# Fitting a minibinder to an Fe-S-cluster containing protein

The binder covers a helical surface of its target, an Fe-S-cluster containing protein. Lysines and arginines dominate this surface, offering positively charged tips and long hydrocarbon stems, with glutamines and leucines among them. The binder is a 72-residue minibinder made of two helices joined by a loop.

Target sequence: MDIEHYRDLALQKQKVHRQFLTSLKKKTPKNLDKLTKELHDEVFTEIDCTQCANCCKSLGPLFTESDIERVAKRLRMKLANFESEYLQVDEDGDKIFQCMPCPFLGSDNLCDVYDVRPKACREFPHTDRKKFLQINHLTLKNTLICPATYLFVEKLRERLA

Starting binder: SEKEKLEKIAEELDKIHDELDEIYDEIAAEKAEEQGYEHPGMYDFEEEHPELVDLMDAVLDAFNAIRDILEQ

Predicted complex (target, then binder):
């Protein structure tokens, strides 16, 4: 997968995508959530994240207390030890990884803790989310990182043209 | 009529949002150039100008609120 090619395309179309998503807020199609779910599923039949893993390499999730409990338990670690070894607190008080790439990303681009991964990782890139238009800014940022998000917005634009 | 006045206000809000969107583009382009970015999209506008983003959202919300009133 050519991640830099997708990023270049997303940069070239960023204004088009911003204006498109804004137009959908101004006049929201009926049953948009159903359409975004369908397109989400379609996109992930075409994109193989094991050939990319860019989000695991360059982004990190925010950990909730529930995420910490679940992952630490899977790793058979006490919570305090998990936090001290893997997490730090950022300026906003959120718990994030100390370093990137993600420590649980294997050399095969598979996640070592996939079945218990943080909520943020499970939901990324949020293109099957109810009320999709509430997160337009995040979707736009994600087009620069995630080829699946770029493809999703392009398919949505084509379907609603 | 009241309906016609509200429609005109919605049109004005739509234009204001478009103007704010153009300001967004101008700022992003200027800041990207200053920071040596190849594309304006590499400038994190929402992080750097949260108050302007909030203003743009508020204008859009007002537009939608008037449209909801008119559709009742």
């Amino acid at each position: 997968m050519d991640i830099e090619h997708y990023r270049d395309l997303a940069l070239q179309k960023q204004k088009v995508h911003r204006q498109f998503l804004t137009s959908l807020k101004k006049k929201t199609p009926k049953n948009l959530d159903k359409l975004t779910k369908e397109l989400h599923d379609e996109v992930f039949t075409e994109i193989d994240c094991t050939q990319c893993a860019n989000c695991c390499k360059s982004l990190g999730p925010l950990f909730t207390e529930s995420d910490i409990e679940r992952v630490a338990k899977r790793l058979r670690m006490k919570l305090a030890n998990f936090e001290s070894e893997y997490l730090q607190v950022d300026e906003d008080g959120d718990k994030i990884f100390q370093c990137m790439p993600c420590p649980f990303l294997g050399s095969d681009n598979l996640c070592d803790v996939y079945d218990v991964r943080p909520k943020a990782c499970r939901e990324f890139p949020h293109t099957d989310r109810k009320k999709f238009l509430q997160i337009n800014h995040l979707t736009l940022k994600n087009t620069l990182i995630c080829p699946a998000t770029y493809l999703f917005v392009e398919k949505l634009r084509e379907r609603l043209a | 009529s009241e309906k016609e006045k509200l429609e005109k206000i919605a049109e004005e809000l739509d234009k204001i949002h478009d103007e704010l969107d153009e300001i967004y583009d101008e700022i992003a382009a200027e800041k990207a150039e200053e920071q040596g970015y190849e594309h304006p999209g590499m400038y994190d506008f929402e992080e750097e100008h949260p108050e302007l983003v909030d203003l743009m959202d508020a204008v859009l919300d007002a537009f939608n609120a008037i449209r909801d009133i008119l559709e009742q």

At the start, the binder's first helix presents a row of aspartates to the target's K15, R18 and K26. Its loop lies over the target's L11 and reaches H137 and K141, while its second helix meets the target's K25 and K26.

All structures and binding outcomes here are computed predictions, not measurements. Each design swaps one or two binder residues in the reference, meaning the best design so far, and is compared with it.

## 1. G41F and L60H

What G41F and L60H produce is much weaker predicted binding. In the reference, the binder's G41 sits in the loop and grazes the target's L11, Q14 and L144, while binder L60, in the second helix, rests against target K25 and K26. The variant cannot be placed reliably on the target. Phenylalanine may crowd the loop, or histidine may suit the lysine stems poorly, but the two effects cannot be separated.

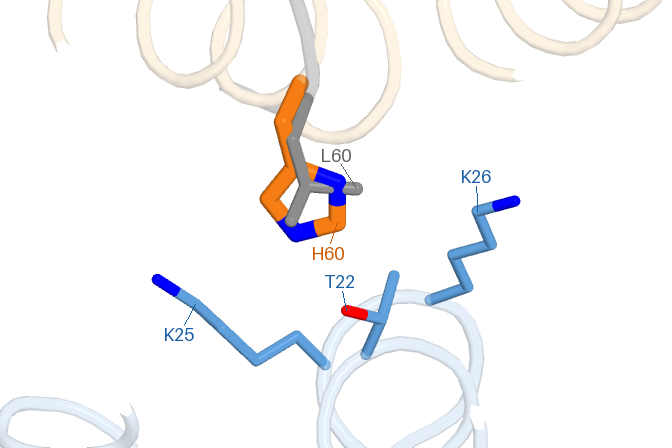
L60H overlaid on the reference pose, with the old side chain gray, the new one orange, and target T22, K25 and K26 blue. These views use one predicted model apiece and draw its polar contacts as dashes; the text goes by what most predictions agree on, which may be fewer bonds.

## 2. H39D

Under H39D, the interface is predicted to become weaker. Position 39 in the binder's loop still lies against target L11, but the salt bridge from binder D44 to target K141 disappears. Aspartate is a poor partner for leucine, and its charge may also shift an already acidic loop.

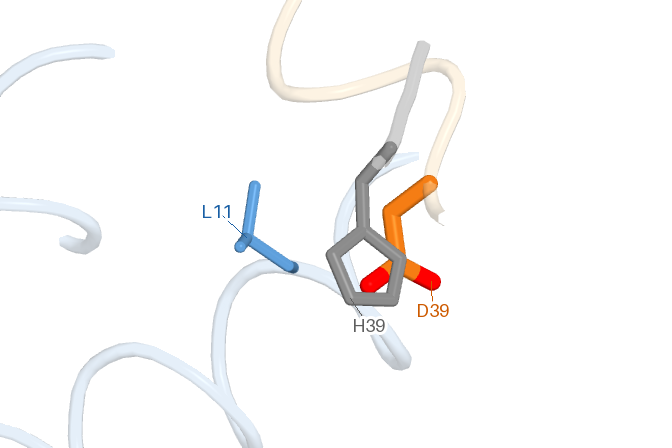
H39D beside the target's L11.

## 3. H39I and P40H

With H39I and P40H, the binder is expected to bind far less tightly. Its H39 originally leans on target L11, and its P40 only skims target Q14. After the swaps, no dependable binding arrangement emerges. Isoleucine should be chemically compatible with leucine, so losing the proline's restraint on the loop is a plausible cause, though neither swap is tested alone.

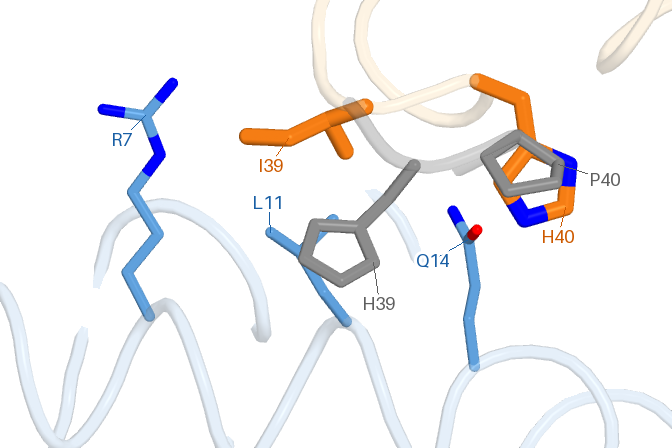
H39I and P40H with the target's R7, L11 and Q14.

## 4. D21L and P40F

With D21L and P40F, the modelled binder holds the target much less firmly. In the reference, D21 of the binder's first helix forms a salt bridge with target R18 and a hydrogen bond with target Q19. Leucine can make neither, and the loop again loses its proline. The variant's placement is too uncertain to show which loss matters.

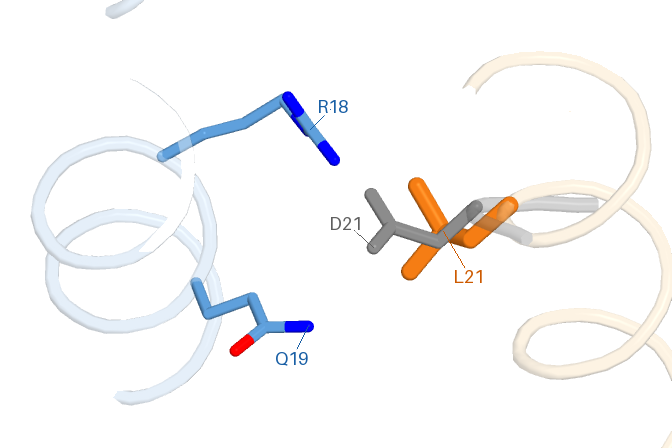
D21L overlaid on the reference pose, beside target R18 and Q19.

## 5. D21E and H39N

The predicted complex bearing D21E and H39N is looser than that of the reference. Binder E21 keeps the salt bridge to target R18 but drops the hydrogen bond to Q19, and binder H17 loses contact with target T22. Binder N39 still meets target L11. The longer acid may disturb the fit of the helix, or asparagine may be a poor substitute for the histidine ring.

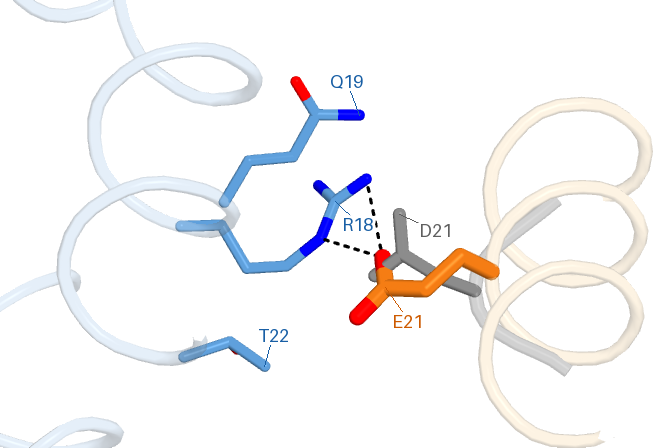
D21E with the target's R18, Q19 and T22.

## 6. D44N and E46T

What D44N and E46T produce is essentially unaltered binding in the prediction. In the binder's loop, N44 gives up the salt bridge to target K141, and T46 only brushes target H137, against which the glutamate rested. These contacts seem to contribute little here, perhaps because water competes well for such polar groups. The starting design remains the reference.

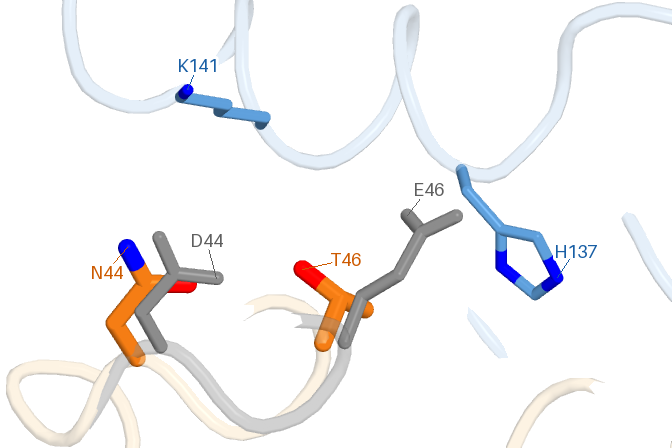
D44N and E46T near target H137 and K141.

## 7. A58S

Under A58S, the computed interface becomes neither stronger nor weaker to any clear degree. Neither alanine nor serine at this position in the binder's second helix makes lasting contact with the target, which probably explains the indifference. The swap is not kept.

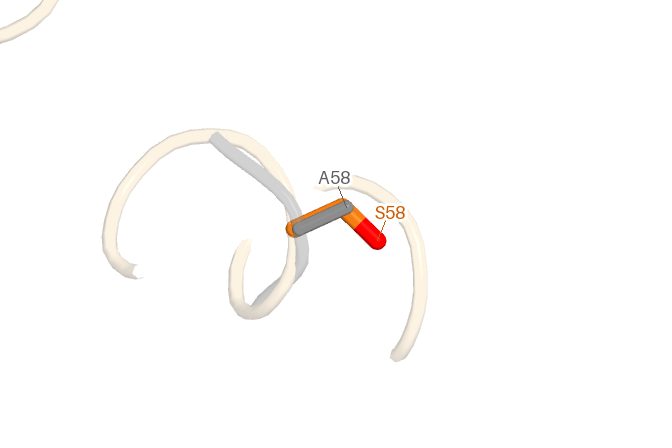
A58S, with no target residue near enough to show.

## 8. M42G

With M42G, the binder is expected to bind less tightly. The methionine in its loop lies against target L11, whereas glycine makes only glancing contact with target L11 and Q14. Removing the side chain probably uncovers part of the leucine and may also make the loop more flexible.

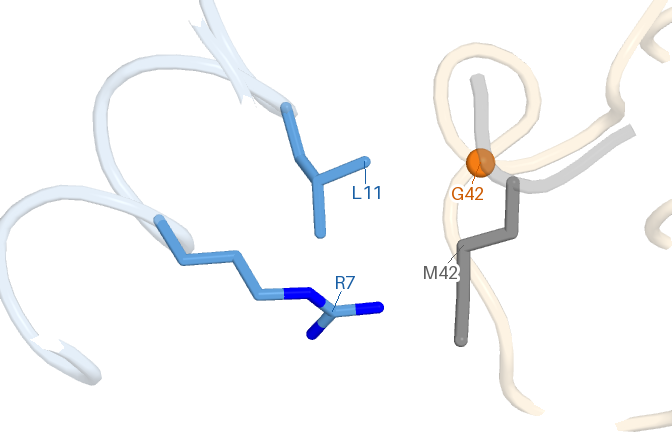
M42G beside the target's R7 and L11.

## 9. N64D

With N64D, the binder is predicted to hold the target less firmly. N64, in its second helix, forms a hydrogen bond with the backbone of target K25, while aspartate scarcely reaches target K25 and K26. A new salt bridge from binder D61 to target K25 does not make up the difference. The amide probably matters because it can donate a hydrogen bond, which a charged carboxylate cannot.

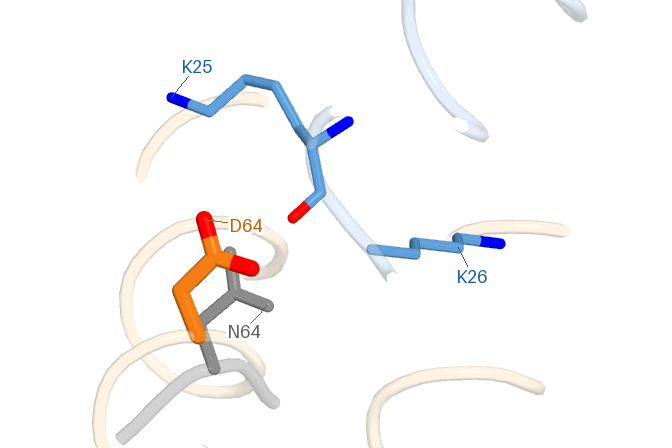
N64D next to target K25 and K26.

## 10. P40H and E46S

The complex bearing P40H and E46S is predicted to be far looser than that of the reference. Binder P40 has only a slight contact with target Q14, and binder E46 rests on target H137, yet without them the binder finds no convincing position. Shortening residue 46 is tolerated in design 6, so suspicion falls on the proline, which may help shape the loop.

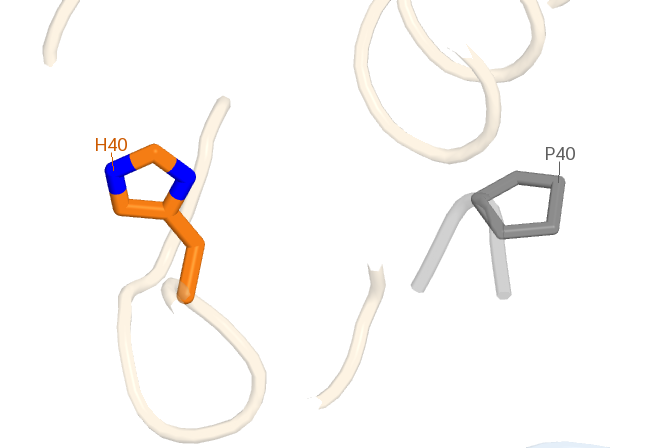
P40H overlaid on the reference pose, with no target residue near enough to show.

## 11. H39Y and M42E

What H39Y and M42E produce is tighter predicted binding. Where the binder's histidine meets only target L11, its tyrosine spreads across target D8, L11 and Q12 and forms a hydrogen bond with D8. Binder E42 preserves methionine's contact with target L11, presumably through its hydrocarbon stem. The larger ring and its hydroxyl offer a natural explanation, although the gain belongs to the pair. Both swaps enter the reference.

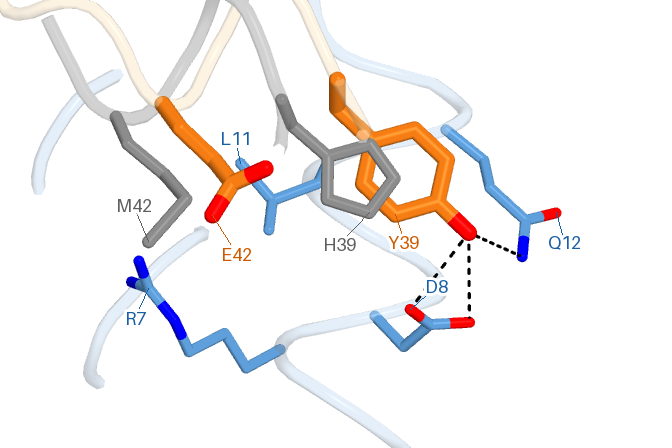
H39Y and M42E with the target's R7, D8, L11 and Q12.

## 12. Y24R

Under Y24R, the modelled interface becomes stronger. Both tyrosine and arginine at this position in the binder's first helix lie against target R18, and the swap brings two positive charges close together. Arginines can stack, and nearby binder acids might offset the repulsion, but the contacts alone do not explain the gain. This design becomes the reference.

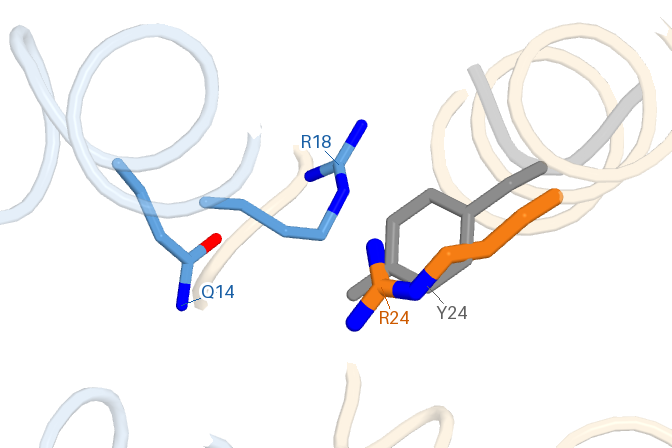
Y24R beside target Q14 and R18.

## 13. R24L and E42A

With R24L and E42A, the binder is expected to bind much less tightly. Binder L24 loses the arginine's contact with target R18. In the current reference, binder E42 both covers target L11 and forms a salt bridge with target R7, whereas alanine merely grazes L11 and Q14.

Binder H17 regains target T22 and binder Y39 adds a hydrogen bond to target Q12, but these do not compensate. Both new side chains may lack the necessary reach, as glycine appears to in design 8.

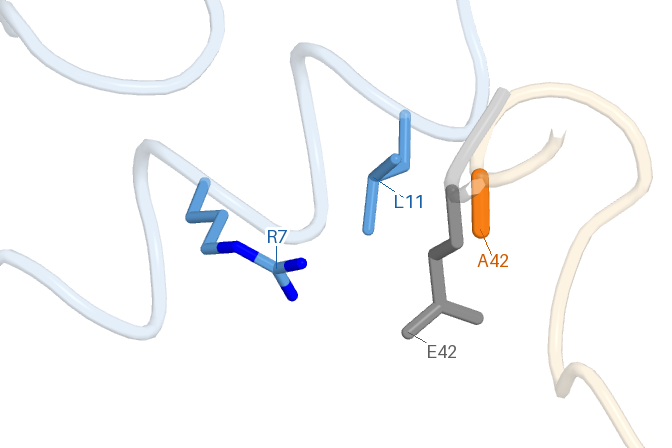
E42A with the target's R7 and L11.

## 14. I66V

With I66V, the modelled binder holds the target about as firmly as before. This position in its second helix has no persistent contact with the target in either form, and the slightly smaller side chain appears to be tolerated. Design 12 stays the reference.

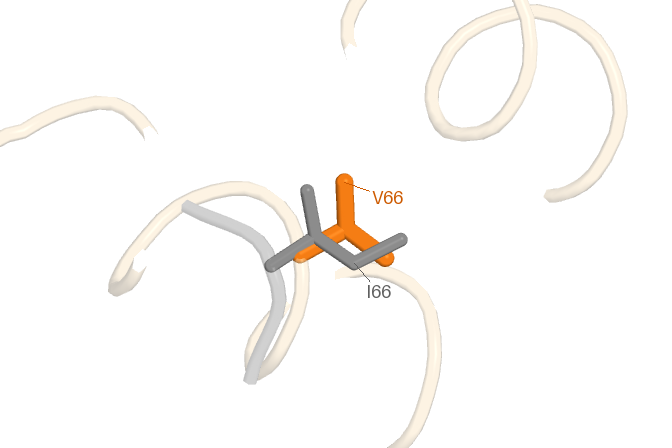
I66V, with no target residue close enough to appear.

## 15. D21M and G41A

The complex bearing D21M and G41A is predicted to be tighter than that of the reference. Binder M21 trades the salt bridge with target R18 for contact along target R18, Q19 and T22. Binder A41 settles against target L11 and Q14, which glycine only skims. Elsewhere, binder H17 gains contact with target K26, and binder D25 loses its salt bridge to target R18.

Closer packing seems to outweigh the lost charge pairs, though neither swap can take the credit alone. Both are carried forward. Leucine at 21 and phenylalanine at 41 appear in much poorer designs, each with a second swap, so the benefit may depend on methionine's flexibility or alanine's small size.

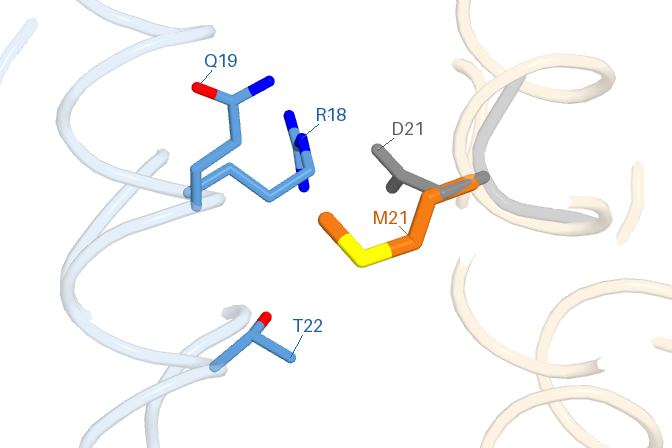
D21M with target R18, Q19 and T22.

## 16. D14L

What D14L produces is far weaker predicted binding. D14, in the binder's first helix, lies against target K26 and forms a salt bridge with it. The variant adopts a different pose, in which binder L14 meets target L11 at the other end of the site. The aspartate probably helps hold the binder in register, while an exposed leucine may favor a competing nonpolar contact.

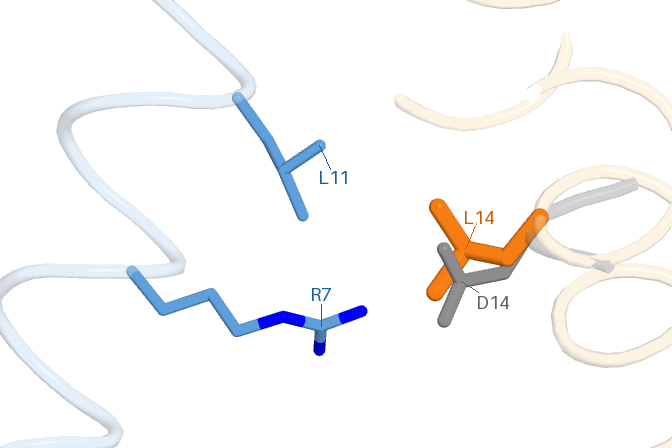
D14L with the earlier binder overlaid on the new pose, beside target R7 and L11.

## 17. D25Y and Y39F

Under D25Y and Y39F, the interface is predicted to become much weaker. In the reference, binder D25 rests against target K15 and pairs with its charge, while binder Y39 covers target L11 and Q12 and forms a hydrogen bond with D8. The swaps remove both the charge and the ring's hydroxyl, and no trustworthy pose results. Either loss, or the added bulk at binder position 25, could be responsible.

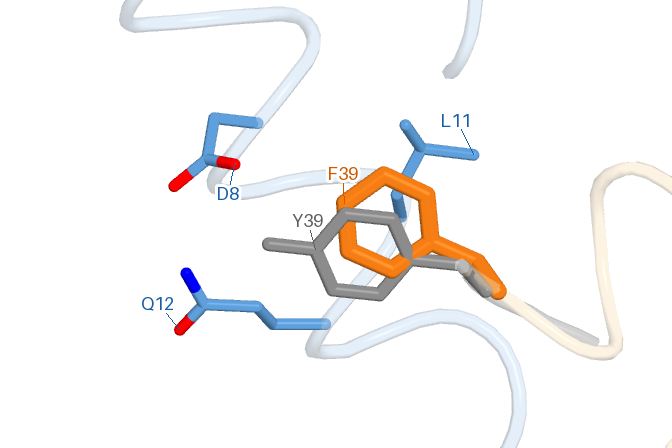
Y39F overlaid on the reference pose, with target D8, L11 and Q12.

## What this target wants from a binder

The best design overall is design 15, which carries D21M, Y24R, H39Y, G41A and M42E. It is predicted to bind far better than the start, and its interface is modelled with confidence.

Final binder: SEKEKLEKIAEELDKIHDELMEIRDEIAAEKAEEQGYEYPAEYDFEEEHPELVDLMDAVLDAFNAIRDILEQ

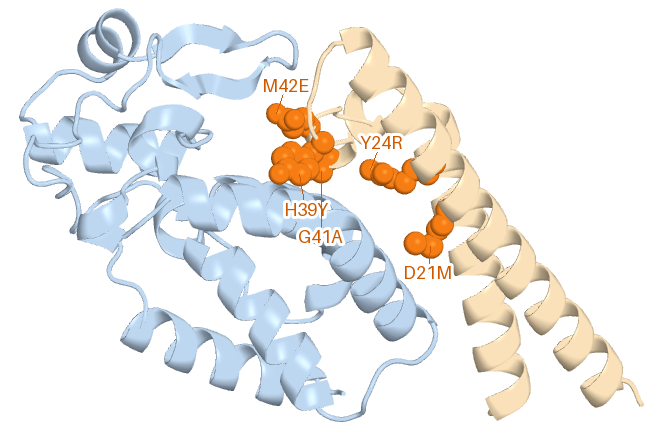
The whole final complex, with the target pale blue, the binder pale orange, and side chains that differ from the start as orange spheres.

Around the target's K25 and K26, the predictions favor an acid at binder position 14 and a hydrogen-bonding amide at 64, each supported by a single swap. Binder H17, D18, L60 and F63 complete this patch. Along the target's K15, R18, Q19 and T22, the favored binder presents long side chains, M21 and R24, beside the acidic D25. Even on this basic surface, good packing can apparently serve better than another negative charge.

Around the target's L11, the predictions favor a closely fitting binder loop: tyrosine at 39 to reach target D8, a small alanine at 41, and glutamate at 42, long enough to cover the leucine and pair with target R7. Proline at binder position 40 seems worth keeping. These preferences rest mostly on paired swaps. Binder positions 44, 46, 58 and 66 tolerate the swaps tried, although binder E46 pairs with target R18 in the final complex and may matter more there.

The predictions argue against aspartate at binder positions 39 or 64, leucine at 14, and a very short residue at 42. With less certainty, they also argue against replacing the binder's P40 or placing large rings at its positions 25 and 41.